# Shaping a minibinder against a gamma-glutamylcyclotransferase family protein

The target is a gamma-glutamylcyclotransferase family protein from Alcanivoracaceae.

Target sequence: MAFHRVFVYGTLLAGEANHHWLRGAPCLGAWRTPACYRLFSLGAYPVLVPGGRYAVEGEMYRVDEAGLALLDRLEDYPVDYLRRQLRTPFGPAWVYYQKQPPQGGRLLPHGNWRRVRARPTVGEPQ

The binding site is built mostly from helices and loops. It offers the rings of His20, Trp21 and Tyr45, nonpolar side chains such as Leu42, Ala44 and Leu74, and a charged stretch where Arg73 precedes the acidic Glu75, Asp76 and Asp80.

The binder is a 92-residue miniprotein that meets this site mainly through its third and fourth helices.

Starting binder sequence: MNEELRKLIKKYARKLLRYLESLDVDEELREEYSREGAGGELFEEDSRLWEVYQRISKAIAESKNDEVLEANAKLWKLIRRYVREKREEEKQ

All structures and outcomes here are computed predictions, plausible but unconfirmed by experiment. Each candidate is made from, and compared with, the working design, meaning the best design so far.

## 1. Arg84 to Ile

Binder Arg84, on helix 4, forms a salt bridge with target Asp80. Replacing it with isoleucine brings a predicted loss.

The candidate has no reliable placement on the target, so its new contacts cannot be read. Isoleucine carries no charge, however, and the missing attraction to the aspartate is a reasonable explanation.

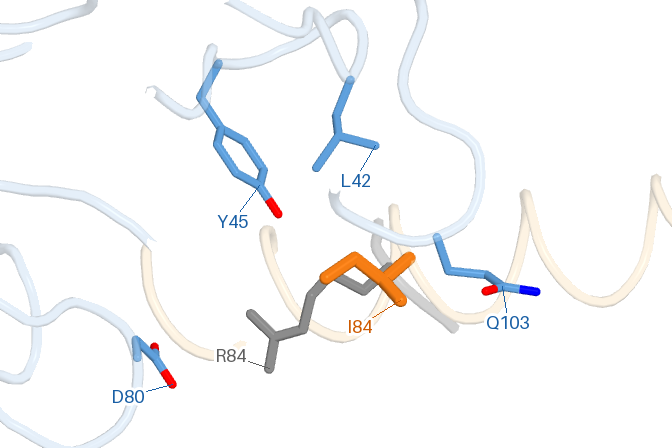
Binder Arg84 to Ile, with the old side chain in gray, the new one in orange, and target Leu42, Tyr45, Asp80 and Gln103 in blue. Here and below, any dashes link polar atoms that lie close in one sampled model; the text follows the consensus of the predictions, so the two can differ.

## 2. Val83 to Gln

Binder Val83, also on helix 4, rests against target Leu42 and Tyr45. With glutamine here, the predicted loss is large.

How this candidate would dock is uncertain. Valine offers a compact nonpolar surface, whereas glutamine probably brings a polar amide into a spot where it sheds water without finding good hydrogen bonds.

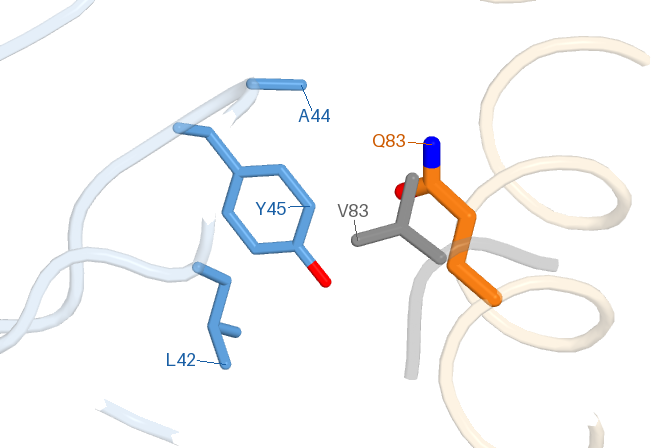
Binder Val83 to Gln, beside target Leu42, Ala44 and Tyr45.

## 3. Ser47 to Trp and Arg80 to His

Binder Ser47, on helix 3, only grazes target Thr121 and becomes tryptophan. Binder Arg80, on helix 4, becomes histidine. The arginine lies against target Tyr45, Glu75 and Tyr81 and forms salt bridges with Glu75 and Asp80. It also hydrogen bonds to the target backbone at Leu74 and Glu75, and through its own backbone to Tyr45.

The pair produces a large predicted loss, with no dependable bound structure. Histidine is shorter than arginine and mostly neutral, so damage to that network is the likelier cause, although this candidate cannot separate the mutations.

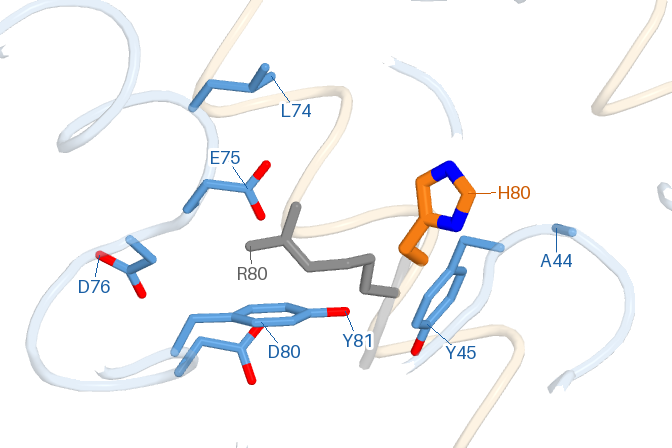
Binder Arg80 to His, among target residues including Tyr45, Glu75, Asp80 and Tyr81.

## 4. Val83 to Lys

Lysine now takes the place of binder Val83, the helix 4 residue touching target Leu42 and Tyr45. A large predicted loss follows.

The model cannot place the binder with confidence. Lysine and glutamine are both longer and more polar than valine, which suggests that this patch prefers a small hydrophobic partner.

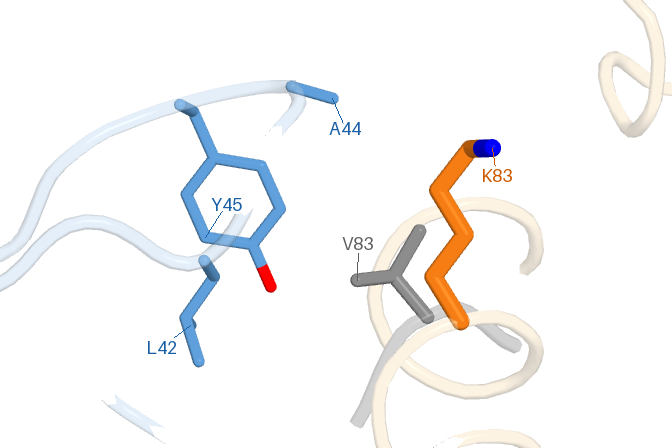
Binder Val83 to Lys, with target Leu42, Ala44 and Tyr45.

## 5. Ala61 to Lys

Binder Ala61 sits in the loop between helices 3 and 4, touching target His20 and making a backbone hydrogen bond to target Arg23. Mutating it to lysine leads to a large predicted loss.

No trustworthy complex emerges. Alanine's methyl group lets a backbone approach its partner closely, and a long, charged side chain may not fit so near the target.

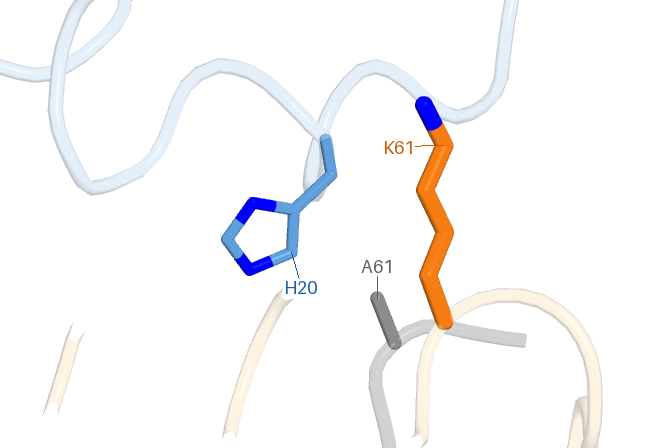
Binder Ala61 to Lys near target His20, with the candidate overlaid on the working design's pose.

## 6. Lys58 to Ala and Glu70 to Arg

On helix 3, binder Lys58, which just brushes target His20, becomes alanine. On helix 4, binder Glu70, which forms a salt bridge with target Arg73, becomes arginine. Together they give a predicted loss.

The new contacts are unresolved. Reversing the glutamate's charge could turn attraction into repulsion, but a contribution from the alanine cannot be excluded.

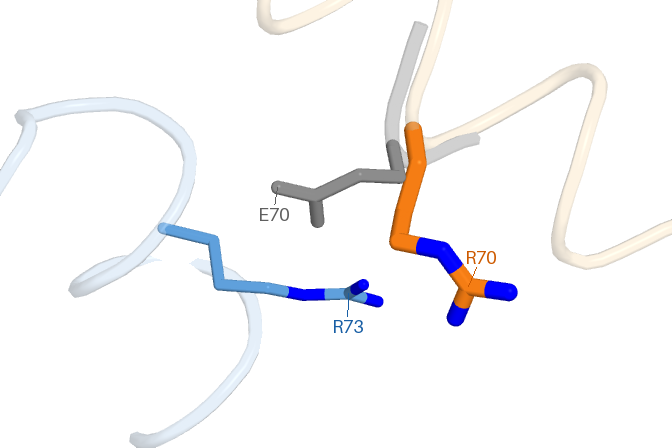
Binder Glu70 to Arg near target Arg73, superimposed on the working design's pose.

## 7. Arg80 to Val

Here binder Arg80, the salt-bridge partner of target Glu75 and Asp80, changes alone to valine. The result is a large predicted loss.

Although the docking is too uncertain to inspect, this single mutation shows that the position matters in its own right. Valine presumably lacks both the reach and the charge to engage the acidic residues.

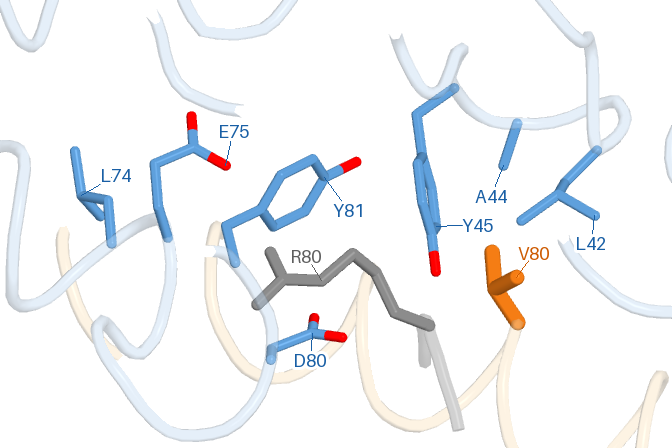
Binder Arg80 to Val, with target residues including Tyr45, Leu74, Glu75 and Asp80.

## 8. Arg80 to Thr

Threonine replaces binder Arg80, whose contacts include hydrogen bonds to the target backbone at Leu74 and Glu75. Again the predicted loss is large.

The binder finds no convincing position. Threonine can hydrogen bond, but its hydroxyl stays close to the helix, probably too far from the groups that arginine reaches.

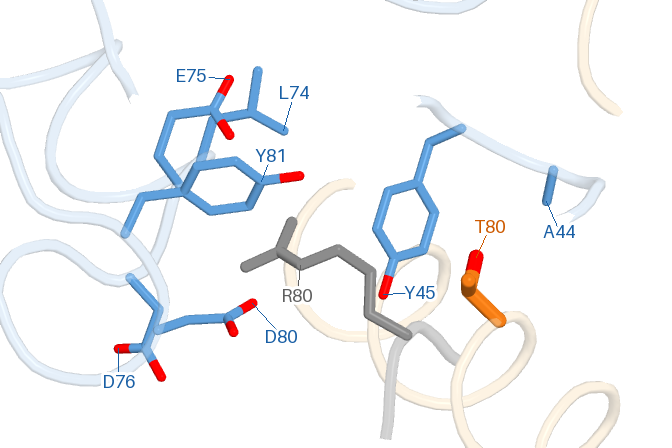
Binder Arg80 to Thr, near target Tyr45, Leu74, Glu75 and Asp80.

## 9. Arg80 to Tyr

Binder Arg80 also lies against the rings of target Tyr45 and Tyr81, and this candidate makes it a tyrosine. It suffers a large predicted loss.

There is no firm geometry to examine. Tyrosine is big and can donate a hydrogen bond, so bulk and polarity seem insufficient without arginine's positive charge and flexible shape.

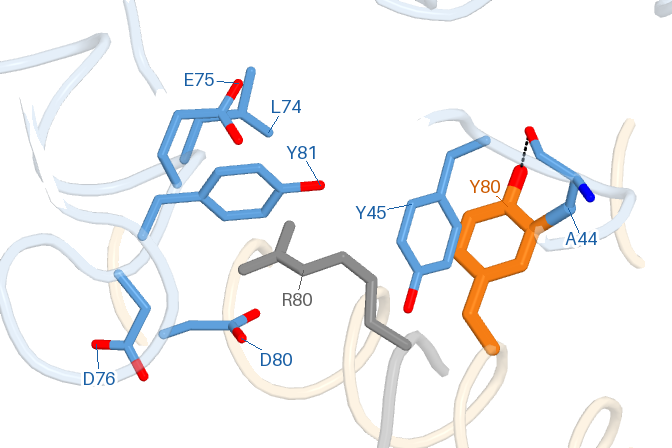
Binder Arg80 to Tyr, alongside target Tyr45, Glu75, Asp80 and Tyr81.

## 10. Val83 to Pro and Glu88 to Asn

Both mutations fall on helix 4, where binder Val83 touches target Leu42 and Tyr45 and binder Glu88 touches target Gln103. Changing them to proline and asparagine, respectively, causes a large predicted loss.

The bound arrangement is unclear. Proline lacks the backbone NH that a helix uses for hydrogen bonding and may distort this one, though the asparagine could share the blame.

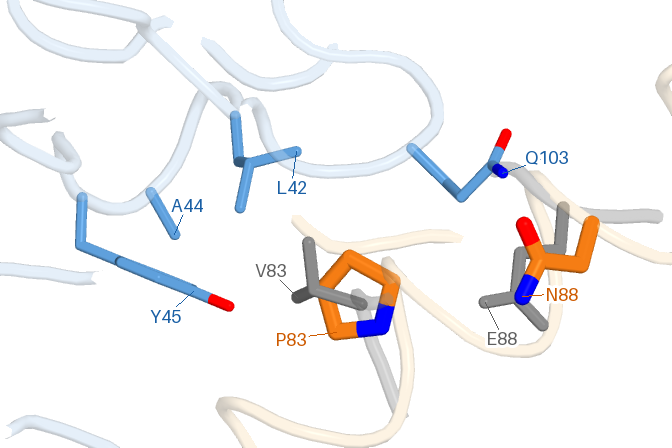
Binder Val83 to Pro and Glu88 to Asn, overlaid on the working design's pose, with target Leu42, Ala44, Tyr45 and Gln103.

## 11. Arg84 to Leu and Lys91 to Gln

Binder Arg84, paired with target Asp80, becomes leucine, while binder Lys91, which meets target Gly104 from the end of helix 4, becomes glutamine. This candidate shows a predicted loss, and the starting sequence remains the working design.

Its contacts cannot be assigned reliably. Like isoleucine earlier, leucine removes the charge facing the aspartate, a plausible common cause, but the glutamine's effect is not isolated.

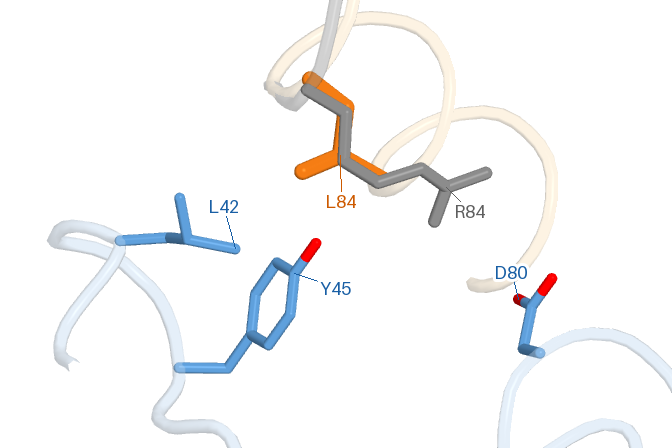
Binder Arg84 to Leu, laid onto the working design's pose, with target Leu42, Tyr45 and Asp80.

## 12. Gln54 to Val and Ala73 to Phe

Binder Gln54, on helix 3, touches target Ala17 and becomes valine. Binder Ala73, on helix 4, scarcely reaches target Trp21, Arg73 and Leu74 and becomes phenylalanine. The outcome is a predicted gain, and both mutations enter the working design.

The new ring nestles against target Trp21, Leu70, Arg73 and Leu74, while the valine keeps the contact with target Ala17. The binder shifts, bringing its Tyr53 and Ser57 against that alanine and letting its Asn72 hydrogen bond to target His20. Its loop loses the backbone hydrogen bonds to target Arg23, and its Lys77 stops packing against target Asp76.

Filling a largely hydrophobic space with phenylalanine is an appealing explanation, but the gain belongs to the pair.

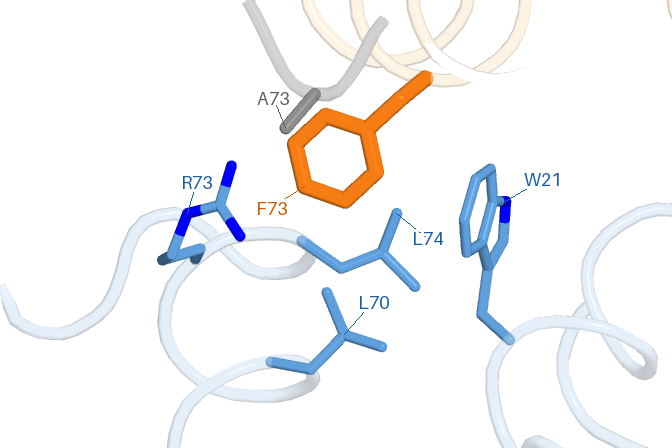
Binder Ala73 to Phe, with target Trp21, Leu70, Arg73 and Leu74.

## 13. Arg80 to Tyr

In the updated working design, binder Arg80 still lies against target Tyr45 and Tyr81 and pairs with target Glu75 and Asp80. Tyrosine in this setting once more yields a large predicted loss.

No credible docking results. The added packing elsewhere apparently cannot make up for the arginine's charged network.

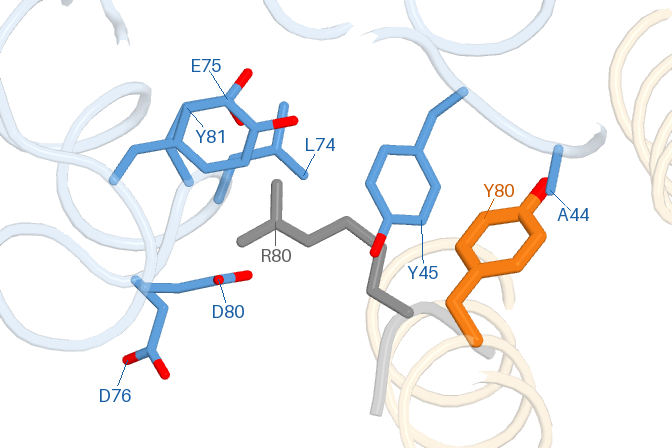
Binder Arg80 to Tyr, superimposed on the working design's pose near target Tyr45, Glu75, Asp80 and Tyr81.

## 14. Arg80 to Trp

Tryptophan is next to replace binder Arg80 among the same aromatic and acidic target residues. The model returns a large predicted loss.

The binder's placement is again doubtful. A broad, rigid indole cannot form salt bridges and may crowd the site. Small, polar and aromatic replacements all fare poorly, pointing to a need for arginine's combination of length, charge and hydrogen bonding.

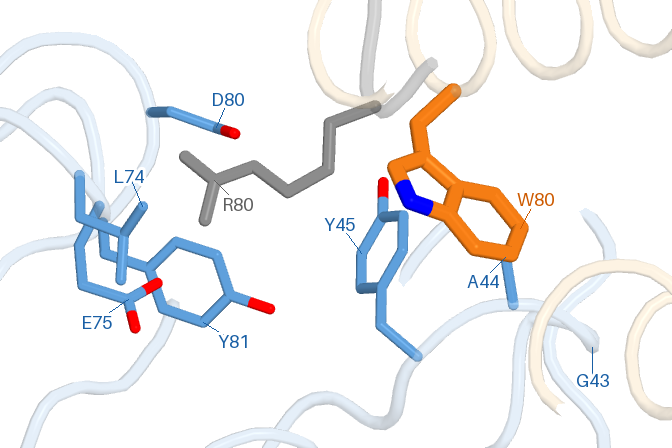
Binder Arg80 to Trp, overlaid on the working design's pose near target Tyr45, Leu74, Glu75 and Asp80.

## 15. Arg84 to Lys and Lys91 to Leu

Binder Arg84, bridging to target Asp80, becomes lysine, and binder Lys91, now touching target Gln103, becomes leucine. The prediction is essentially unchanged, and neither mutation is kept.

The new lysine preserves the salt bridge and the leucine still meets target Gln103, although binder Val83 loses touch with target Tyr45. Set beside the isoleucine and leucine results at binder position 84, this suggests that positive charge is what counts there.

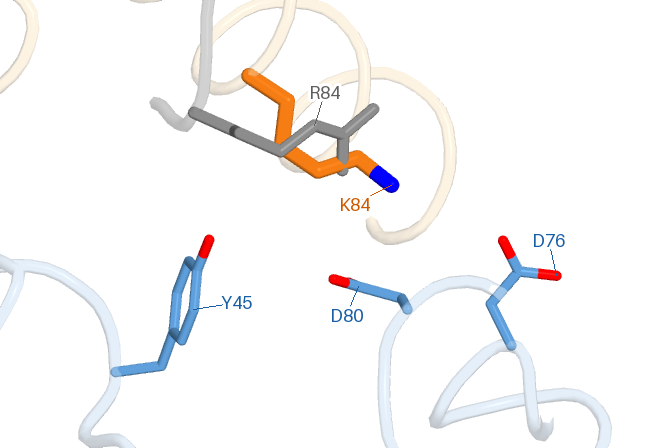
Binder Arg84 to Lys, with target Tyr45, Asp76 and Asp80.

## 16. Glu36 to Arg

Binder Glu36 lies on helix 2 and has no consistent contact with the target. Switching it to arginine delivers a predicted gain, and the mutation is carried forward.

The arginine makes no lasting contact either, but the binder shifts. Its Ser57 hydrogen bonds to target His20, its Lys58 leans on that histidine, and its Ile60 meets target Trp21. Meanwhile binder Tyr53 and Ser57 leave target Ala17, and binder Asn72 loses its hydrogen bond to target His20. The effect may be indirect, as the contacts do not explain it.

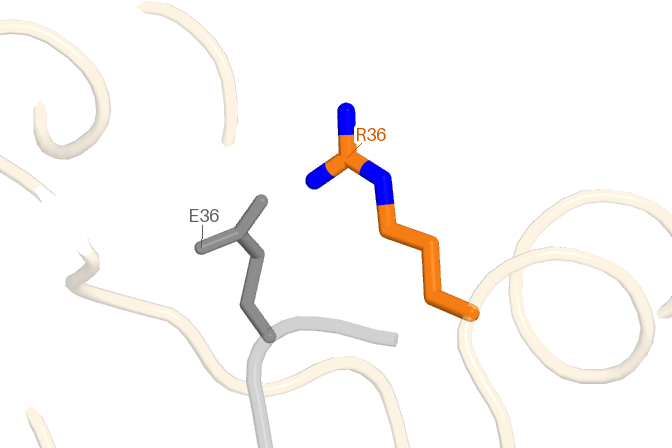
Binder Glu36 to Arg, with the previous binder laid onto the new pose and no target residue near enough to draw.

## 17. Trp50 to Met

Binder Trp50, on helix 3, rests on target Ala17, Ala44 and Pro120. Methionine here earns a predicted gain and joins the working design.

Of those partners, the methionine retains only Ala44. Elsewhere, binder Trp76 picks up a contact with target Thr11, and binder Val83 parts from target Tyr45. A slimmer, flexible side chain may let the helices settle more comfortably, even though it touches less of the target itself.

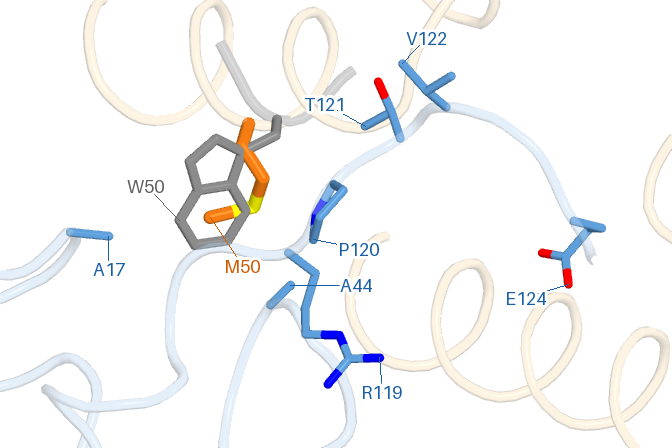
Binder Trp50 to Met, with target residues including Ala17, Ala44 and Pro120.

## 18. Ser57 to Ile

Binder Ser57, on helix 3, sits against target His20 and hydrogen bonds to both it and target Trp21. Substituting isoleucine results in a predicted loss, so the serine stays.

Isoleucine presses against target Asn18 and Trp21 but makes neither hydrogen bond. Binder Tyr53 stops packing against target Asn18, and binder Asp66 loses a salt bridge to target Arg73, although binder Arg84 gains a hydrogen bond to target Tyr45. A small hydroxyl probably suits the nitrogen-bearing histidine and tryptophan rings better than nonpolar bulk does.

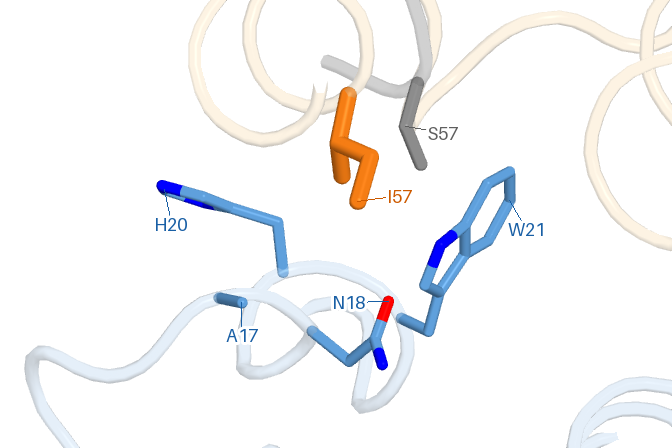
Binder Ser57 to Ile, with target Ala17, Asn18, His20 and Trp21.

## The final design and what the target favors

The best design overall is candidate 17, which carries Glu36 to Arg, Trp50 to Met, Gln54 to Val and Ala73 to Phe. It shows a large predicted gain over the start, and its interface is modelled with confidence.

Final binder sequence: MNEELRKLIKKYARKLLRYLESLDVDEELREEYSRRGAGGELFEEDSRLMEVYVRISKAIAESKNDEVLEANFKLWKLIRRYVREKREEEKQ

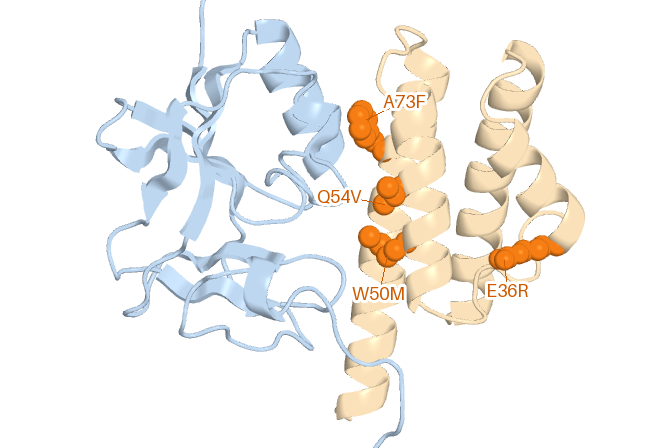
The whole final complex, with the target in pale blue, the binder in pale orange, and side chains that differ from the start as orange spheres.

On binder helix 4, the predictions most consistently favor arginine at position 80, which in the final complex engages target Tyr45, Asp80 and the Leu74 backbone. They also favor a compact nonpolar residue at binder position 83 and a positive one at 84, although the latter's salt bridge is not evident in the final complex. Binder Phe73 and Trp76 supply aromatic packing around target Leu74, with the phenylalanine supported only jointly with binder Val54.

On binder helix 3 and the following loop, the predictions favor methionine over tryptophan at 50, a small hydrogen-bonding residue at 57 and alanine at 61. Away from the interface, they prefer arginine to glutamate at 36 for unclear reasons.

The binder mutations they disfavor are replacing Arg80, placing long polar side chains at 61 or 83, removing the charge at 84, and adding nonpolar bulk at 57. Proline in helix 4 and charge reversal at 70 also look unfavorable, though each appears only alongside another mutation.